An antibody Fv against an actinomycete response regulator

The surface this Fv covers is a group of helices and a short connecting loop on a response regulator transcription factor from Actinomycetes. The loop presents a phenylalanine, and the helices around it mix leucines with arginines and glutamates. All structures and effects on binding described here come from prediction, with no laboratory measurement behind them.

Target: MAHLSPRERQVLELIGEGLTNRQIAERLFLAEKTVKNRISSLLAKLGVGRRVQAAVIAERLRERADGQGPHDRADVPGPEEG

Starting Fv: VH: QVQLQESGPGLVAPSQSLSITCTVSGFSLDDNADNWVRQPPGKGLEWLGMIAADGTLYYNSALKSRLSISKDNSKSQVFLKMNSLHTDDTARYYCARYQGPERIYWGQGTTLTVSS VL: DIVLTQSPASLSASVGETVTITCRASGNVRTYLAWYQQKQGKSPQLLVYYASRLTDGVPSRFSGSGSGTQYSLKINSLQPDDFGSYYCQHTYLFPLTFGGGTKLEIK

Computed backbone of the complex, before any changes:
Amino acid sequence: MAHLSPRERQVLELIGEGLTNRQIAERLFLAEKTVKNRISSLLAKLGVGRRVQAAVIAERLRERADGQGPHDRADVPGPEEG
Amino acid sequence: QVQLQESGPGLVAPSQSLSITCTVSGFSLDDNADNWVRQPPGKGLEWLGMIAADGTLYYNSALKSRLSISKDNSKSQVFLKMNSLHTDDTARYYCARYQGPERIYWGQGTTLTVSS
Amino acid sequence: DIVLTQSPASLSASVGETVTITCRASGNVRTYLAWYQQKQGKSPQLLVYYASRLTDGVPSRFSGSGSGTQYSLKINSLQPDDFGSYYCQHTYLFPLTFGGGTKLEIK
Repeated sequence: MAHLSPRERQVLELIGEGLTNRQIAERLFLAEKTVKNRISSLLAKLGVGRRVQAAVIAERLRERADGQGPHDRADVPGPEEG
Repeated sequence: QVQLQESGPGLVAPSQSLSITCTVSGFSLDDNADNWVRQPPGKGLEWLGMIAADGTLYYNSALKSRLSISKDNSKSQVFLKMNSLHTDDTARYYCARYQGPERIYWGQGTTLTVSS
Repeated sequence: DIVLTQSPASLSASVGETVTITCRASGNVRTYLAWYQQKQGKSPQLLVYYASRLTDGVPSRFSGSGSGTQYSLKINSLQPDDFGSYYCQHTYLFPLTFGGGTKLEIK
């Protein structure tokens, strides 16, 4: 995984949970504008152009952390487009 | 660094109103969410409410009819007002500035005693 | 409202022992759980955020763990400076409730 800061990892996880920028701002105690800026930086660090691509990465990380095996990895979109 | 200091009346009679001011000093780089927390003598922490960076207000469900949080950015102050005080409202009152989940600045707290 | 239940409410231990404090949530808080230390007469201080991440300057003998509704704070090799009260708080949904606290006393 890219070298994300702890706060960047938190933003990525919240994207994977399907939260809006406002909901992310509430969770992280930030203004929505600050969240937008951090998401832009996060996308650049991950090398993806779209929020939905980041959400796929977040879901893969969650599945590894939960110990769930990659039993449907052929159906995972996003990173395979590269 | 960011420093917070609460100031309030100290002693108030029942049924009166409380106003506590949190004055924030020092350099703050990010947007903030300012929280109020109280602690009765010998007891645990109780979250009272928050004013988010965009001004949105959130309150403790049981107390919200008596609470009002506001801020004045030009003076770097956050305010807690509480009406209809009971002796059960006797506690140390803290303000806490949240700058993300990893960075929380607490004031020293100010004691409120509600007594005749 | 999500209720956090801490166990034990109080604990006596000796310097050098290892202790574990638990925090159980009435609903899934998805690792949005913080641990605070409060020494007698002082303000609370953040120790752990996001269930397992140590705040800068916190000794590595502190560790947080858990997911879902079950969370723990472990303190290895207790030092005299570790005695005080410990609180969990979730930041998943409003209101941002605290647990009832655990008082850690020297035996």

Binder residues carry H: or L: for the heavy or light chain, and target residues have no prefix. Numbering is sequential along each chain. Each variant is built on the best design so far, the parent, and compared with it.

At the start, H:A33, H:M50, H:Y98, L:T91 and L:L96 gather around the loop phenylalanine, F29. Polar contacts reach out to R7, E13, E17, E26, R27 and T34.

The first variant, H:Y98R, replaces a CDR-H3 tyrosine that lies against F29. Once it is in the sequence, predicted affinity is lower. The Fv can no longer be placed reliably, plausibly because a charged side chain is a poor fit in the largely nonpolar surroundings of that ring.

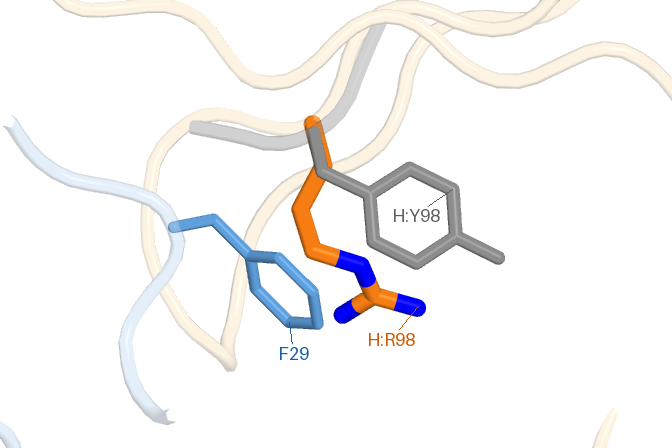
H:Y98R near F29, overlaid on the parent's pose, with the old side chain gray, the new one orange and target residues blue. Throughout, dashed lines are the polar contacts of just the one model drawn; some don't hold up in repeat predictions, and the text doesn't count them.

Next come H:D31L and H:A33S in CDR-H1. The aspartate rests on L30 and A31 and hydrogen bonds to T34 and the A31 backbone, while the alanine touches F29. With this pair, modelled binding weakens. No dependable pose emerges. Leucine cannot accept those hydrogen bonds and serine brings polarity toward F29, so either could be responsible.

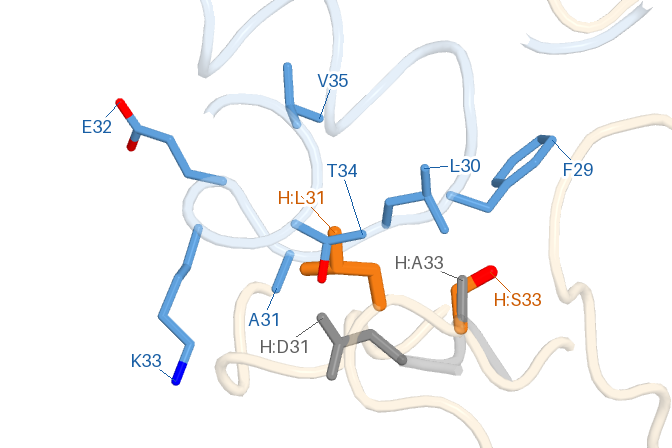
H:D31L and H:A33S on the parent's pose, beside target residues F29 through V35.

In CDR-H3, H:G100T replaces a glycine that grazes R7, L28 and F29, and H:E102N replaces a glutamate salt-bridged to R7. Together they make predicted binding weaker. The geometry is uncertain, but both a crowded loop and the loss of a charge pair are reasonable suspects.

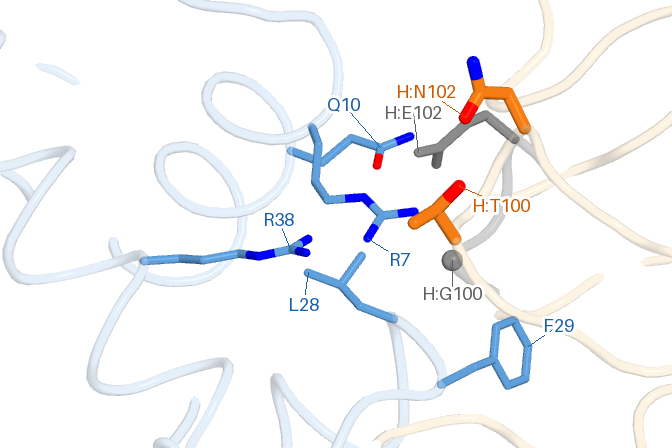
H:G100T and H:E102N on the parent's pose, with R7, Q10, L28, F29 and R38.

H:P101L changes the proline between those positions, which sits against L28. Once the leucine is in, computed affinity is much higher. It reaches both L28 and F29, H:G100 gains a backbone-to-backbone hydrogen bond with F29, and L:Y32 gains a hydrogen bond to Q10, although H:R103 comes near the similarly charged R7. Leucine probably covers more hydrophobic surface while freeing the loop from proline's restraint. This variant becomes the parent.

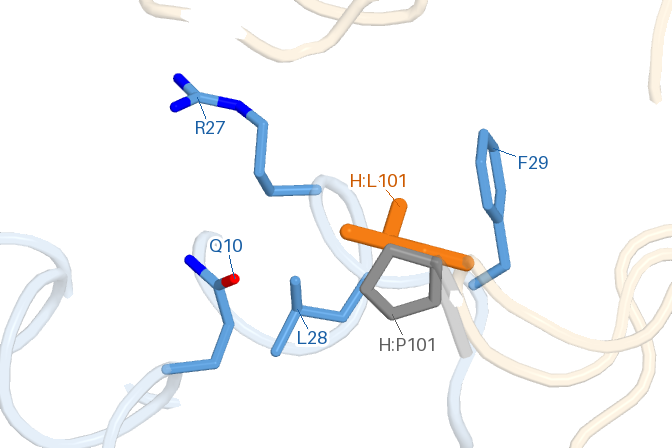
H:P101L with Q10, R27, L28 and F29.

In CDR-L1, L:T31S alters a residue with no lasting target contact, and L:Y32F alters the tyrosine that bonds to Q10 and leans on R27. With both, predicted binding weakens. The serine stays free and the phenylalanine meets Q10, L14 and L28. The pose also shifts, costing the L:Y50 hydrogen bond to E13 and the packing of H:D31 on T34 and L:F94 on E26, losses that may explain the decline.

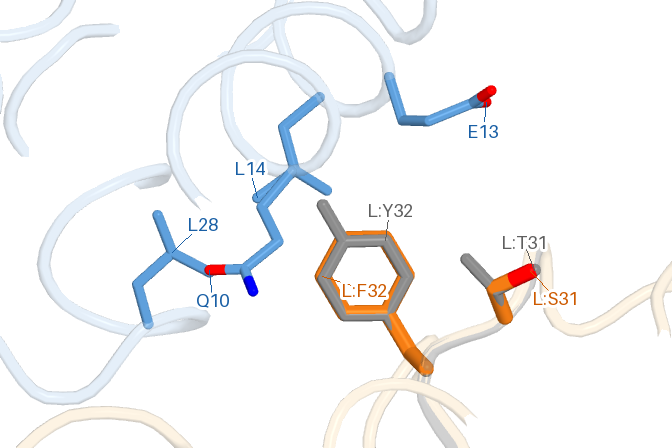
L:Y32F and L:T31S with Q10, E13, L14 and L28, the parent overlaid on the new pose.

L:Y32F is then tried alone, removing just the hydroxyl that bonds to Q10. It makes modelled binding weaker. The ring now rests on L14, and H:L101 picks up Q10. In this parent, the new packing apparently does not repay the lost contacts.

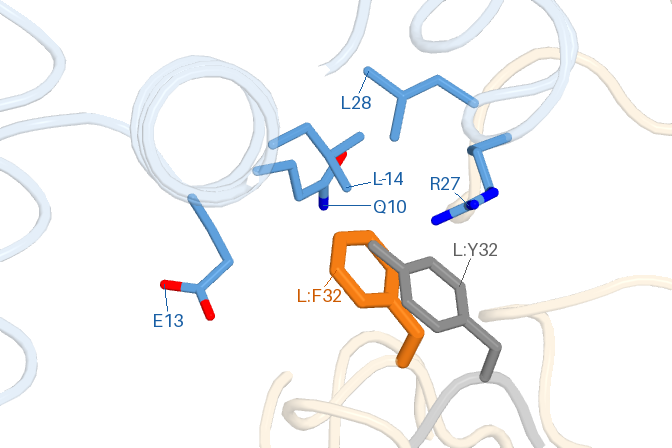
L:Y32F among Q10, E13, L14, R27 and L28.

The next variant combines H:A53V, at a CDR-H2 alanine touching A31, with L:R53I, at a CDR-L2 arginine that only brushes P6 and Q10. Once these are in, expected affinity is about the same, and the parent stays. Valine contacts L30 and A31 and isoleucine contacts P6, but H:D31 loses its packing on T34 and L:Y32 its bond to Q10. The gains and losses may cancel.

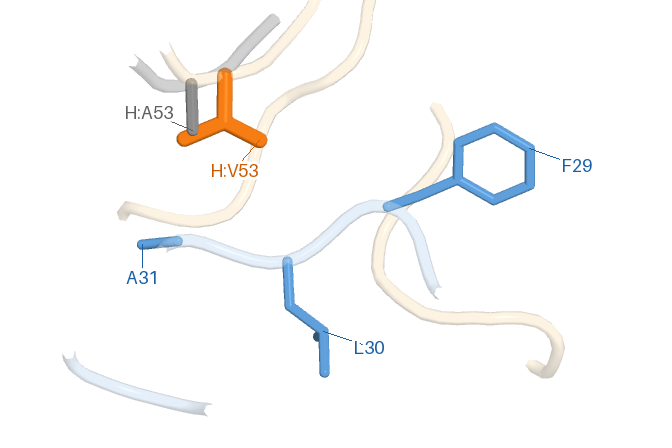
H:A53V beside F29, L30 and A31.

H:Y58L replaces a CDR-H2 tyrosine that both lies against E26 and hydrogen bonds to it. With leucine there, computed binding weakens. The new side chain finds no stable partner, and H:D54 ends up close to E26. A favorable contact seems to have given way to repulsion between two acids.

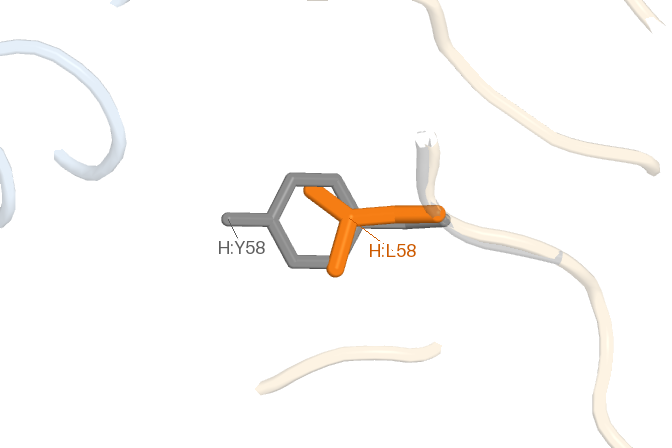
H:Y58L, the parent overlaid on the new pose, with no target residue near enough to draw.

L:R30G removes a CDR-L1 side chain that makes only glancing contact with E17. It makes predicted binding weaker. Glycine has no persistent contact, and so small a difference does not explain the result. Longer-range attraction or loop stiffness could be involved.

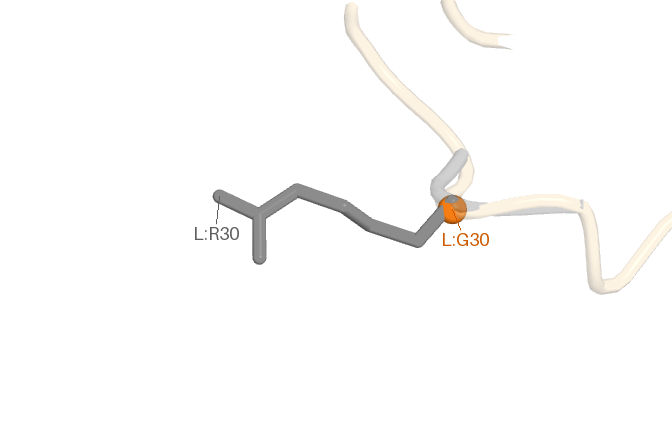
L:R30G, the parent overlaid on the new pose, with no target residue in drawing range.

Three mutations come together in H:Y58F, H:Y98R and L:T31S. The two tyrosines engage E26 and F29 respectively, and the threonine has no regular partner. Once all three are in, modelled affinity is much lower. H:F58 touches E26 without the hydrogen bond, H:R98 lies against F29, and the serine stays free. L:F94 leaves E26, and L:R30 approaches another positive charge, R62. H:Y98R is the leading suspect because it also hurts alone, though its share here is unknown.

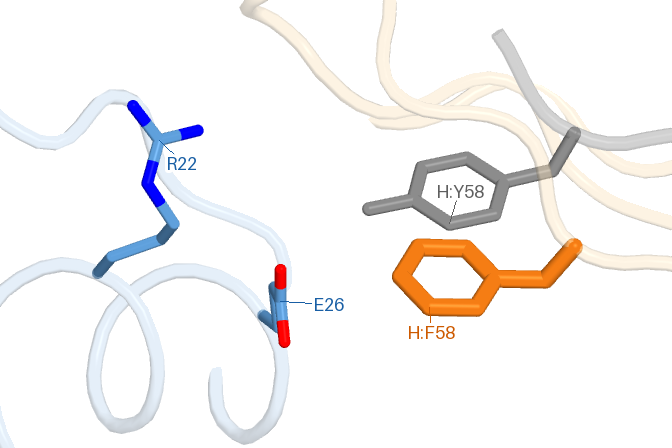
H:Y58F with R22 and E26.

H:A53Y, H:L101F and L:T91Y put aromatic rings at a position touching A31, one touching L28 and F29, and one touching F29. With these, predicted binding weakens sharply. There is no trustworthy pose to inspect, but three larger side chains may overfill the space around the target loop.

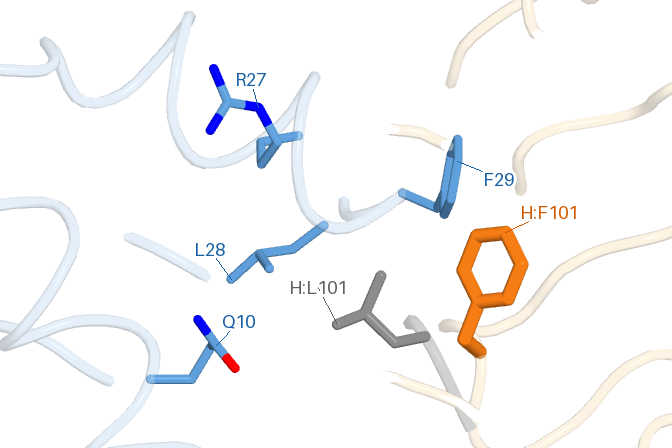
H:L101F on the parent's pose, with Q10, R27, L28 and F29.

H:A53V, at the alanine against A31, is now paired with L:T31S, at the unengaged threonine. The pair makes computed binding essentially no different, and neither is kept. Valine again adds L30, serine adds no contact, and L:R53 bonds to Q10. These additions appear to be worth little.

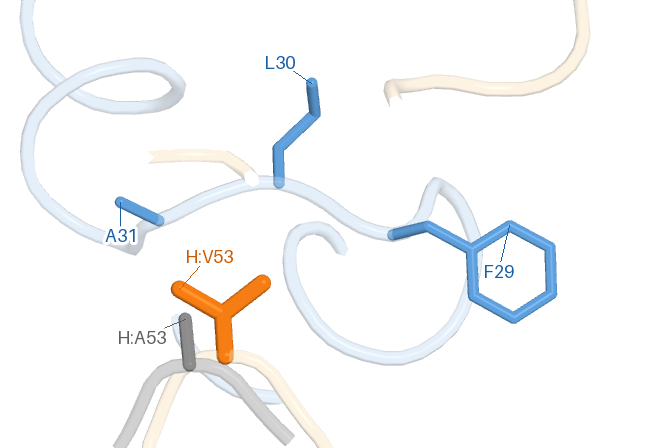
H:A53V next to target loop residues F29, L30 and A31.

H:G100I replaces the glycine whose backbone, in this parent, hydrogen bonds to the backbones of L28 and F29. Once isoleucine is in, predicted affinity is far lower. The complex cannot be modelled with confidence. A branched side chain probably prevents the main chains from approaching, which would also fit the earlier variant containing H:G100T.

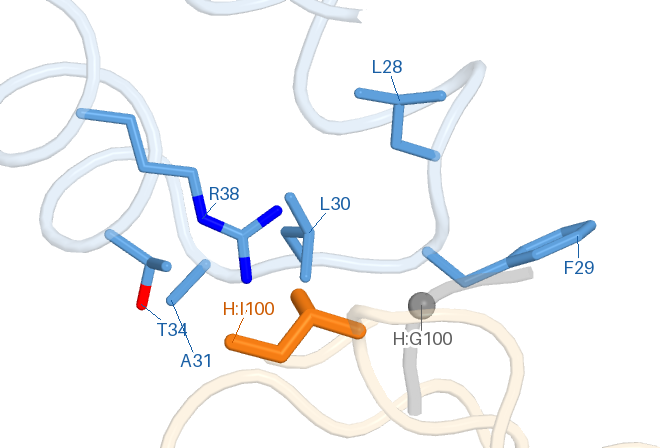
H:G100I on the parent's pose, with L28 through A31, T34 and R38.

H:D30I, H:D31I and H:E102W exchange three acids for hydrophobic residues. H:D30 skims A31, H:D31 touches L30 and bonds to A31 and T34, and H:E102 pairs with R7. With these mutations, modelled binding weakens. H:I30 and H:I31 scarcely reach T34 and A31 respectively, tryptophan lies against R7, and L:Y32 loses its bond to Q10. Nonpolar bulk seems a poor substitute for the specific polar pairings.

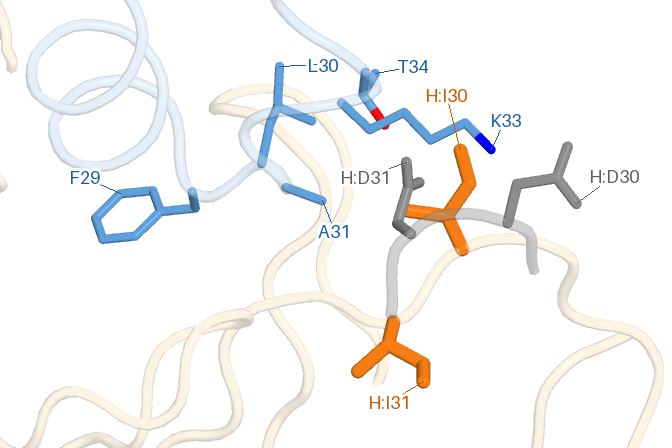
H:D31I and H:D30I with F29, L30, A31, K33 and T34.

H:A53V, H:Y58F and L:Y32F are combined next, replacing the alanine on A31, the tyrosine bonded to E26, and the tyrosine that engages Q10 and R27. Together they make predicted binding stronger, and all three pass into the new parent. H:V53 keeps A31, L:F32 nestles against Q10, E13, L14 and L28, and H:F58 stays on E26, which H:T56 now touches and hydrogen bonds to. H:R103 moves away from R7. Against that, H:D54 nears E26, and the bonds from H:G100 to L28 and L:Y50 to E13 are lost. Since L:Y32F alone is unfavorable, the benefit seems to depend on the combination, perhaps through broader ring packing while H:T56 takes over a lost hydroxyl's job.

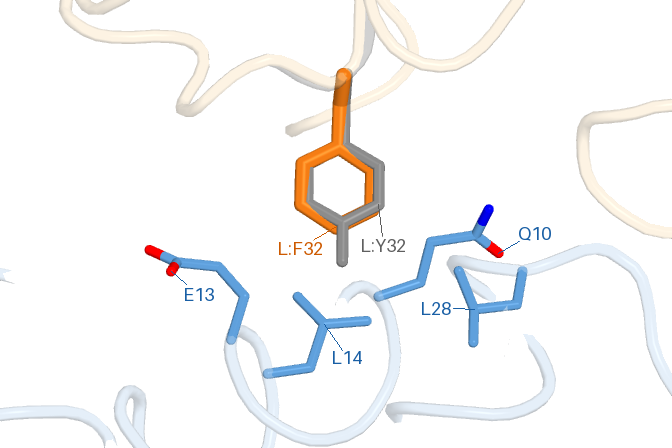
L:Y32F with Q10, E13, L14 and L28, the parent overlaid on the new pose.

H:D54S replaces a CDR-H2 aspartate that forms a salt bridge with R22 but also sits near E26, and L:T31S accompanies it at the threonine with no firm contact. Once both are in, computed affinity is higher, and both are kept. H:S54 only grazes R22 and E26, and L:S31 remains free. H:N32 gains a backbone hydrogen bond with F29, while H:V53 lets go of A31. Relief of the repulsion may outweigh the lost salt bridge, though neither mutation is tested alone.

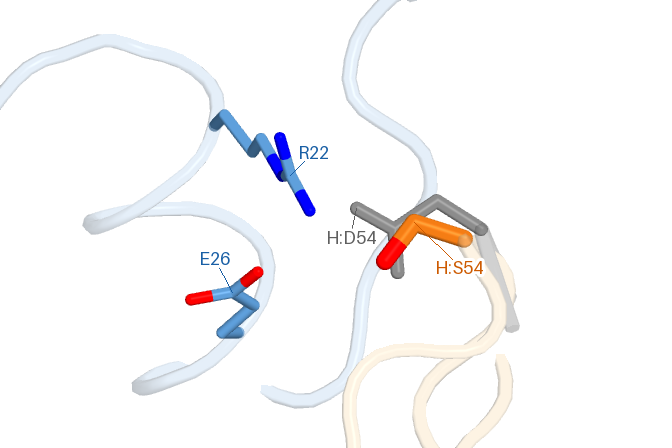
H:D54S with R22 and E26.

That variant is the best of the run and is predicted to bind far better than the starting Fv. It carries H:A53V, H:D54S, H:Y58F, H:P101L, L:T31S and L:Y32F.

Final Fv: VH: QVQLQESGPGLVAPSQSLSITCTVSGFSLDDNADNWVRQPPGKGLEWLGMIAVSGTLFYNSALKSRLSISKDNSKSQVFLKMNSLHTDDTARYYCARYQGLERIYWGQGTTLTVSS VL: DIVLTQSPASLSASVGETVTITCRASGNVRSFLAWYQQKQGKSPQLLVYYASRLTDGVPSRFSGSGSGTQYSLKINSLQPDDFGSYYCQHTYLFPLTFGGGTKLEIK

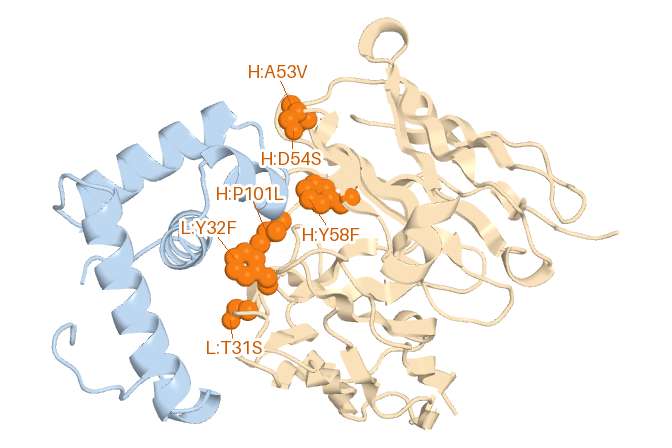
The final complex, with the target pale blue, the binder pale orange and side chains that differ from the start as orange spheres.

What the predictions favor on this target is a snug, uncharged enclosure for F29, formed by H:A33, H:M50, H:Y98, H:L101, L:T91 and L:L96. Leucine at H:101 is the one gain traced to a single mutation. The backbone of F29 is held as well, by H:N32 and H:G100, and the latter is best left as glycine. Arginine at H:98, branching at H:100 and several added rings at once around the target loop are all disfavored.

Around that center, the predictions favor matched polar partners: aspartate at H:31 for T34 and the A31 backbone, glutamate at H:102 for R7, and arginine at L:30, which in the final model pairs with E13 and D66. Variants that strip these out fare worse. Near E26, the preferred arrangement is an aromatic ring rather than leucine at H:58, a hydrogen bond from H:T56, and probably a small neutral residue rather than an acid at H:54. The patch formed by Q10, E13, L14 and L28 takes a ring at L:32, but phenylalanine there is favored only in company with H:V53 and H:F58, so those three are best carried as a set.